# Designing an antibody against a TYRO3-like receptor

A glutamate on a loop of the target stood at the center of this site, its acidic side chain surrounded by hydrogen-bonding groups from both antibody chains. The target was the tyrosine-protein kinase receptor TYRO3-like from Clupeocephala, possibly just one domain of it, and the binder was an antibody Fv. None of these antibodies was made or assayed, so every structure and outcome described here was computed rather than measured.

Target sequence: MEVSLCILLFLLHFNEGIHGVRFTKNPSNQTVTQGNMVRLGCAFEGLSEPEIIWMKDGEKLFSTDQMYITLDPHHWETFHSVKSVQQQDAGKYWCEVEYHGTIISSEPAWITVEGMSLKPKVH

Starting antibody: VH: EVQLVQSGAEVKKPGASVKVSCKASGYTFTDYNMHWVRQAPGQGLEWMGRIYPGNGDTNYAQKFQGRVTMTRDTSISTAYMELSRLRSDDTAVYYCARSPLKYWGQGTLVTVSS VL: QSVLTQPPSVSEAPRQRVTISCSGSSSLIEDGDVHWYQQLPGKAPKLLIYYDKRRAAGVSDRFSGSKSGTSASLAISGLQSEDEADYYCAAKDANLDVYVFGGGTKLTVL

Structure prediction before any mutation:
Amino acid sequence: MEVSLCILLFLLHFNEGIHGVRFTKNPSNQTVTQGNMVRLGCAFEGLSEPEIIWMKDGEKLFSTDQMYITLDPHHWETFHSVKSVQQQDAGKYWCEVEYHGTIISSEPAWITVEGMSLKPKVH
Amino acid sequence: EVQLVQSGAEVKKPGASVKVSCKASGYTFTDYNMHWVRQAPGQGLEWMGRIYPGNGDTNYAQKFQGRVTMTRDTSISTAYMELSRLRSDDTAVYYCARSPLKYWGQGTLVTVSS
Amino acid sequence: QSVLTQPPSVSEAPRQRVTISCSGSSSLIEDGDVHWYQQLPGKAPKLLIYYDKRRAAGVSDRFSGSKSGTSASLAISGLQSEDEADYYCAAKDANLDVYVFGGGTKLTVL
Repeated sequence: MEVSLCILLFLLHFNEGIHGVRFTKNPSNQTVTQGNMVRLGCAFEGLSEPEIIWMKDGEKLFSTDQMYITLDPHHWETFHSVKSVQQQDAGKYWCEVEYHGTIISSEPAWITVEGMSLKPKVH
Repeated sequence: EVQLVQSGAEVKKPGASVKVSCKASGYTFTDYNMHWVRQAPGQGLEWMGRIYPGNGDTNYAQKFQGRVTMTRDTSISTAYMELSRLRSDDTAVYYCARSPLKYWGQGTLVTVSS
Repeated sequence: QSVLTQPPSVSEAPRQRVTISCSGSSSLIEDGDVHWYQQLPGKAPKLLIYYDKRRAAGVSDRFSGSKSGTSASLAISGLQSEDEADYYCAAKDANLDVYVFGGGTKLTVL
């Protein structure tokens, strides 16, 4: 019986995943005029169908307006879109993947929202 | 290490206001929401609201709308919760907690007595 | 008027397994994110489980979370006397920017 081999393969698979997982695309800072659309993207490699979550200001964003694309079976891209940006959409955004009890985070990006104006903005 | 250190206990009369402070260290204060949660003696936890210190944006539980104000001073990494028109049933321990509600302050007892 | 409902108390013998339930609306439980806290007497709450089933750093694997429909559960296996505490579920509403706590469950290890 190969019970010991099964346990060993499980342990090897666990260690192998630690070495091969990372974000390959991080979101970028954006300054967006109020009312326009903004889209942020992350990509993660090393897992089949990873659970990539979007974070804003330390809170998980719900999956509405998110989309997931496989680049290959172990490389996934996700986007978070805001169709009509408002001031409350400004803040710090990043992605997380939980892997074997560890949180792996993307580099963060900040969305800055400028007001829509019928005349030139002055700063 | 992340730390949240709150101001000391307070005794207030009905009708007064109280302002509790929460000083943060060990992380970038402006990057994470700060929540306020209270617990009356012998009772459960009650969420009051949150502030994003990066821009001051707030959202309050409907029960406290019009009585609670959450602010911050980013120069000293400190969040504040002010509750006005105090009543005896506002007697509670008031906690600050950083999102996702993992790091909690030590709590501040506010006693409202006539 | 969002509410999370927990049993007021549960008890079980040492080394056994106990579950603590939490029920609520679909926007709080089914579509939302459920968290679990342990509170020892006189202490601030300690995060055990977040986002339904993720264990916080440093939390024993004796603690696990699960969710089905409008009900969530915290399971504690291998019960120890130091597990006696109050346990709270909490959820962020999927449609609103608000948090709700359950009424709490007192766990007794007999």

Residues are numbered sequentially along each chain, without an antibody numbering scheme. The central glutamate, target E59, began with hydrogen bonds to heavy-chain N33, heavy-chain H35 and light-chain Y99. To either side, heavy-chain D31 formed a salt bridge with target K92, and light-chain D33 formed one with target K60. Each design was made from, and compared with, the best sequence so far, called the parent sequence.

## The heavy-chain face

The first design changed Y to L at heavy-chain position 32, in CDR-H1. Given this edit, the antibody was predicted to bind the target worse. The tyrosine had rested against target G58 and W94, whereas the leucine lay against target D57. Nearby, heavy-chain S99 traded its hydrogen bond to the target D57 backbone for one to E59. Losing the ring's contact with tryptophan may have been costly in this setting. The parent sequence was kept.

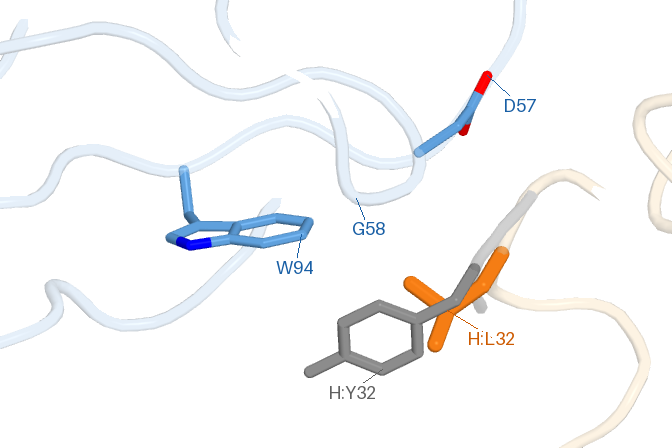
The heavy-chain Y32L edit near target D57, G58 and W94, with the old side chain in gray, the new one in orange and target residues in blue. Throughout, dashed lines are the polar contacts of just the one model drawn; the description keeps to bonds found in a majority of the models.

The next design carried D to N at heavy-chain position 57, in CDR-H2, and the computed verdict was beneficial. The aspartate had no stable contact, but the asparagine formed a hydrogen bond to the backbone of target Q87. Heavy-chain Y52 meanwhile lost its hydrogen bond to target D57. Asparagine is about the size of aspartate, but it is neutral and can donate hydrogen bonds, which probably suited this stretch of backbone. This design became the parent sequence.

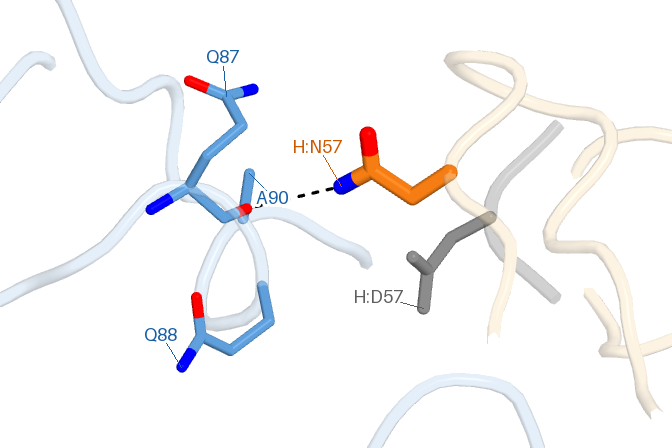
The heavy-chain D57N edit beside target Q87, Q88 and A90.

With S to K at heavy-chain position 99, in CDR-H3, the antibody was predicted to fall far short of the parent sequence. The serine had fitted against target G58 and E59 and hydrogen-bonded to the target D57 backbone. The lysine variant could not be placed reliably on the target, so its contacts were unknown. A positive charge can look attractive beside acidic residues, but this long side chain probably had no room so close to the loop. Serine stayed.

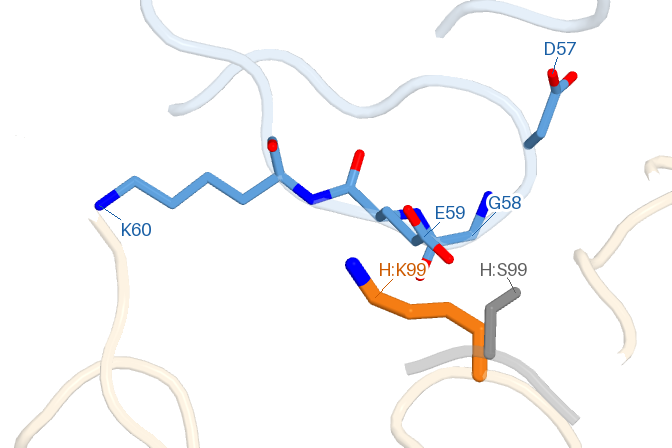
The heavy-chain S99K variant laid onto the earlier design's pose, with target D57, G58, E59 and K60.

Once Y to L at heavy-chain position 32 was introduced into the parent sequence that now carried heavy-chain N57, the predicted interaction strengthened. The tyrosine's packing on target G58 and W94 gave way to glancing contacts with those residues and target D57. Heavy-chain S99 again switched its hydrogen bond from the target D57 backbone to E59. That switch had also occurred in the first design, so the contacts did not explain the opposite outcomes. The edit's value apparently depended on its background, and here it was carried forward.

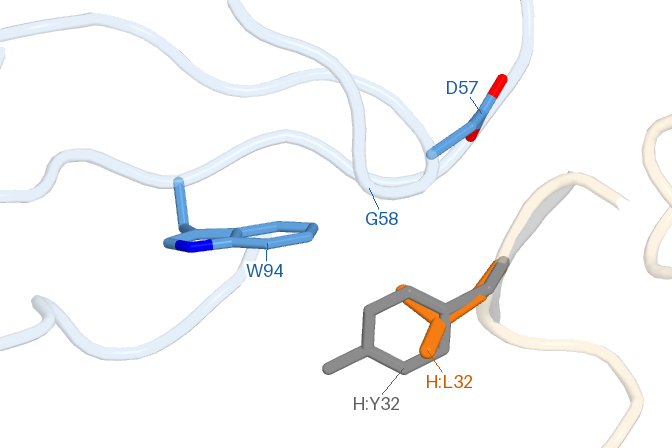
The heavy-chain Y32L edit in the heavy-chain N57 background, near target D57, G58 and W94.

## Around the rim of the site

Given A to P at light-chain position 94, in CDR-L3, the antibody was expected to bind about as well as before. Both alanine and proline packed against target F62. Either compact, nonpolar side chain seemed adequate beside that ring, and proline's more restricted backbone brought no evident gain. The parent sequence retained alanine.

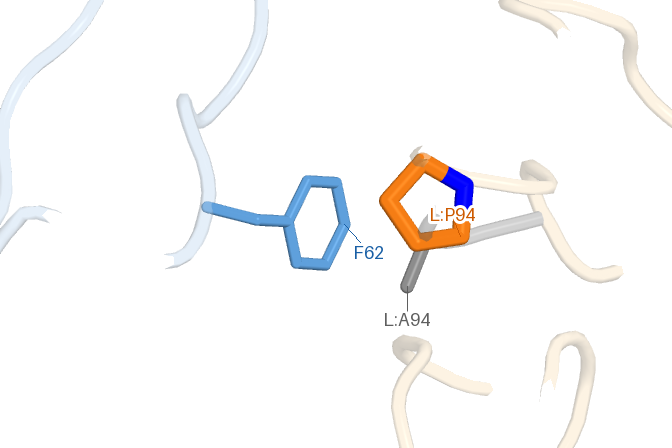
The light-chain A94P edit next to target F62.

Another design combined D to E at heavy-chain position 31 with R to I at light-chain position 54, and the prediction was strongly detrimental. In the parent sequence, heavy-chain D31 had packed and formed a salt bridge with target K92, while light-chain R54, in CDR-L2, had done the same with target E98. The variant had no dependable modelled arrangement. Glutamate kept the charge but lengthened the reach, and isoleucine removed a charge altogether, so both ion pairs may have suffered. Neither edit could be blamed individually, and neither was kept.

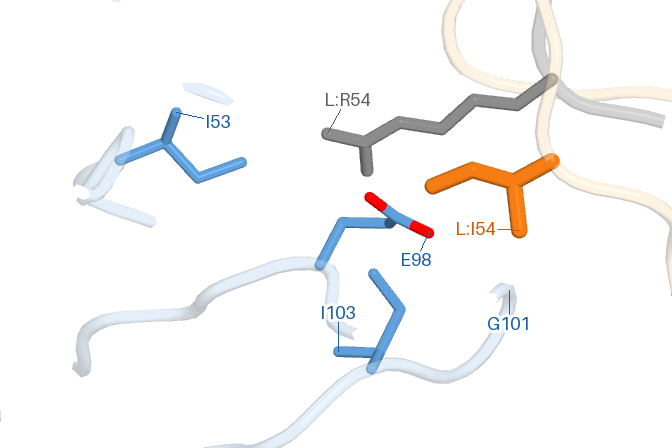
The light-chain R54I edit with target I53, E98, G101 and I103.

With Y to K at heavy-chain position 52, in CDR-H2, the modelled antibody badly underperformed the parent sequence. The tyrosine had packed on target D57 and G91. The lysine made a salt bridge with target D57, but it also came close to the positive charge of target K56. Heavy-chain N57 lost its bond to the target Q87 backbone, and light-chain D33 lost its packing on target F62. Repulsion and the loss of a broad ring probably outweighed the new ion pair. Tyrosine was retained.

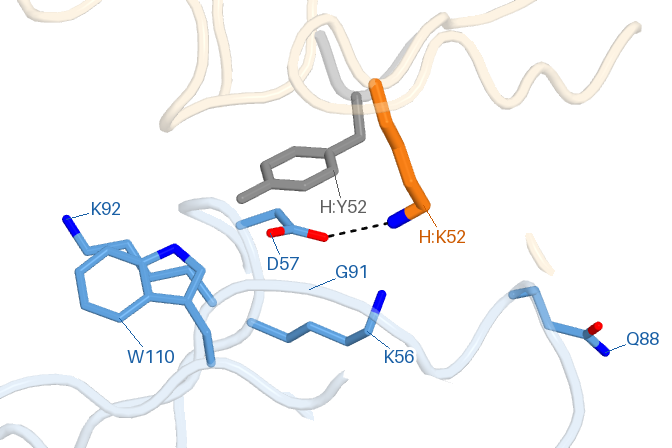
The heavy-chain Y52K edit among target K56, D57, Q88, G91, K92 and W110.

## The pocket around target E59

Once H to F was introduced at heavy-chain position 35, in CDR-H1, the computed interaction weakened sharply. The histidine had hydrogen-bonded to target E59, whereas the phenylalanine only packed against it. Heavy-chain N33 lost its packing on E59, and heavy-chain S99 lost its packing on target G58 and E59, although it gained a bond to the G58 backbone. An enclosed carboxylate needs polar partners to replace the water it gives up, and a phenyl ring probably left that need unmet. The edit was dropped.

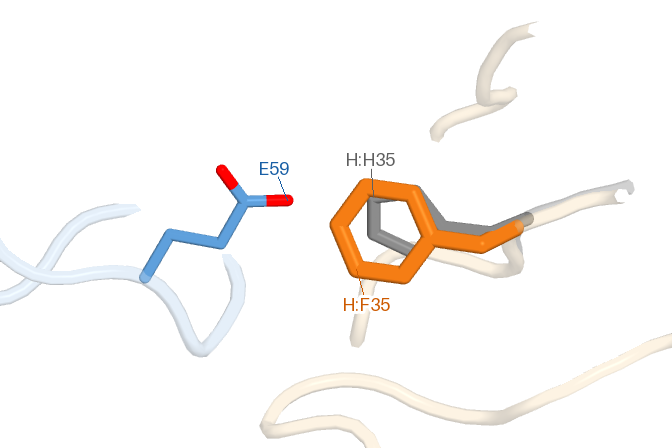
The heavy-chain H35F edit beside target E59.

Given P to L at heavy-chain position 100, in CDR-H3, the antibody was predicted to bind worse. The proline had only grazed target G58. The leucine packed on target E59 and hydrogen-bonded to it through the backbone NH that proline lacks, but heavy-chain S99 lost its own bond to E59. Proline may have mattered mainly by holding the loop in shape, something the added contacts could not replace. The parent sequence was unchanged.

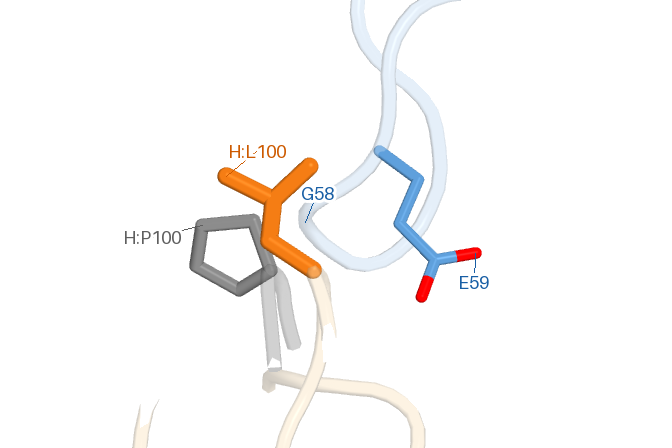
The heavy-chain P100L edit near target G58 and E59.

The next design paired T to N at heavy-chain position 58 with Y to W at light-chain position 99, and the computed verdict was favorable. In CDR-H2, the threonine had made no lasting contact, and the asparagine just brushed target Q88. In CDR-L3, the tryptophan both packed on and hydrogen-bonded to target E59, as the tyrosine had. An indole offers a larger surface while keeping a donor, which may have helped, but neither edit was tried alone. Both entered the parent sequence.

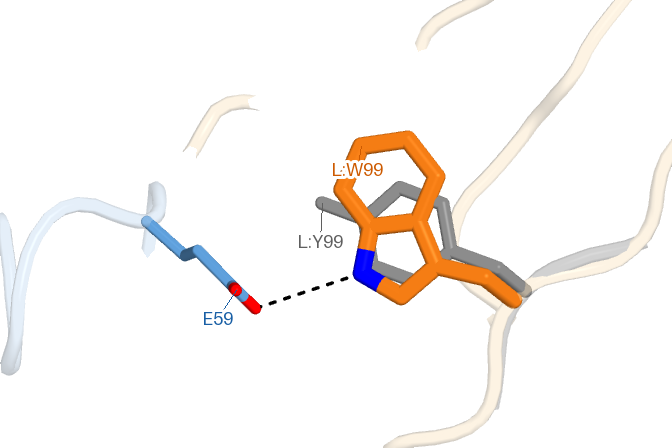
The light-chain Y99W edit beside target E59.

With S to N at heavy-chain position 99, the antibody was predicted to underperform the parent sequence. By then the serine packed on target G58 and E59 and hydrogen-bonded to both the G58 backbone and E59. The asparagine kept the backbone bond and the E59 packing, but lost the G58 packing and the bond to E59. Together with the lysine result, this suggested a tight space best served by a small hydroxyl side chain. Serine stayed.

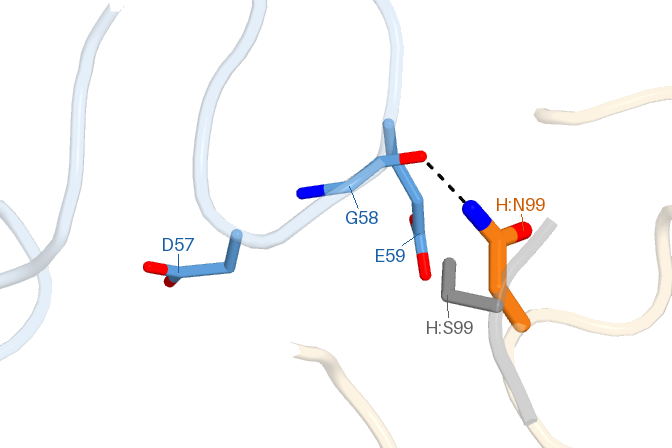
The heavy-chain S99N edit with target D57, G58 and E59.

## The flanks at target F62 and Q87

Once G to Y was introduced at light-chain position 32, in CDR-L1, the predicted interaction remained essentially unaltered. The glycine had scarcely reached target F62, and the tyrosine packed against it, while heavy-chain N33 lost its packing on target E59. The gain at the edge may have been offset at the center, or may simply have been worth little. The edit was not adopted.

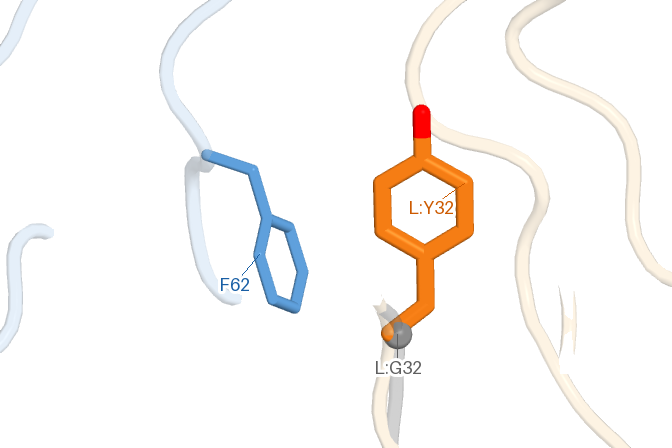
The light-chain G32Y edit next to target F62.

Given N to D at heavy-chain position 57, which restored the starting residue, the antibody was expected to bind worse. The asparagine's hydrogen bond to the target Q87 backbone disappeared, and the aspartate made only faint contact with target Q88. Asparagine had thus been preferred in two backgrounds, supporting the inference that a neutral donor suited this spot. It remained in the parent sequence.

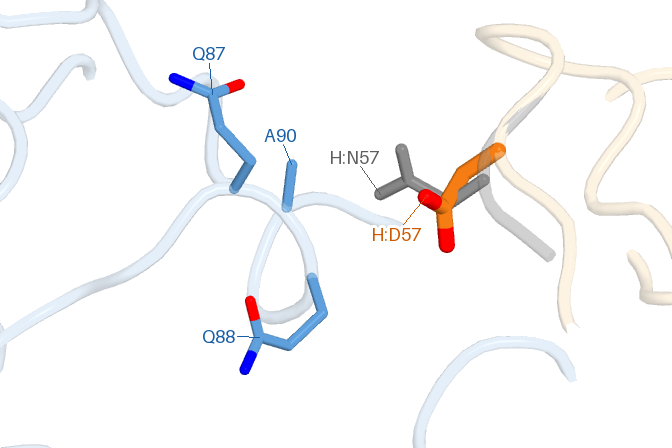
The heavy-chain N57D edit beside target Q87, Q88 and A90.

A design with R to S at light-chain position 54 and A to M at light-chain position 94 drew a detrimental prediction. The arginine had packed on target E98, which the serine hardly reached. The methionine kept alanine's contact with target F62 and added one with target K60. Light-chain K92 gained a hydrogen bond to the target K60 backbone, while light-chain D33 lost its packing on F62. Removing the arginine may have been the cost, but the bulkier methionine could also have disturbed its neighbors. Both edits were discarded.

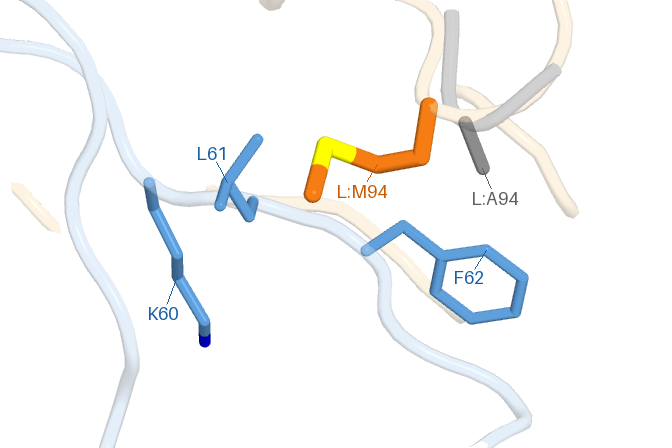
The light-chain A94M edit near target K60, L61 and F62.

## What the target wanted from a binder

The best design overall carried Y to L at heavy-chain position 32, D to N at heavy-chain position 57, T to N at heavy-chain position 58 and Y to W at light-chain position 99. It was predicted to bind far better than the starting antibody, with a confidently modelled interface.

Final antibody: VH: EVQLVQSGAEVKKPGASVKVSCKASGYTFTDLNMHWVRQAPGQGLEWMGRIYPGNGNNNYAQKFQGRVTMTRDTSISTAYMELSRLRSDDTAVYYCARSPLKYWGQGTLVTVSS VL: QSVLTQPPSVSEAPRQRVTISCSGSSSLIEDGDVHWYQQLPGKAPKLLIYYDKRRAAGVSDRFSGSKSGTSASLAISGLQSEDEADYYCAAKDANLDVWVFGGGTKLTVL

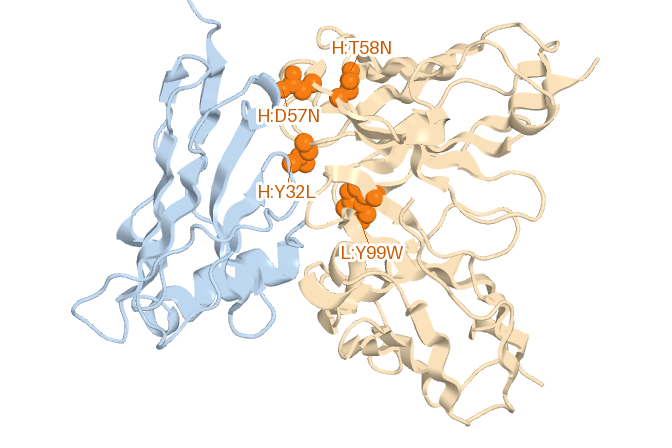
The whole final complex, with the target in pale blue, the binder in pale orange and the side chains that differ from the start as orange spheres.

Above all, the predictions favored hydrogen-bond donors around target E59: heavy-chain N33 and H35, a small serine at heavy-chain position 99, and an aromatic donor at light-chain position 99. Light-chain K92 added a salt bridge to E59 in the final model, although the like charge of light-chain D97 also lay close. The predictions also favored proline at heavy-chain position 100, tyrosine at heavy-chain position 52 and a neutral amide at heavy-chain position 57. Leucine at heavy-chain position 32 was favored only with that amide present.

At the rim, the best model kept heavy-chain D31 and light-chain D33 paired with target K92 and K60. Light-chain R54 looked worth keeping near target E98, although it was only ever replaced alongside another edit. Alanine sufficed at light-chain position 94, and extra packing on target F62 brought no predicted gain. The predictions argued against enlarging heavy-chain S99, giving target E59 a nonpolar ring in place of a donor, and putting a positive charge near target K56.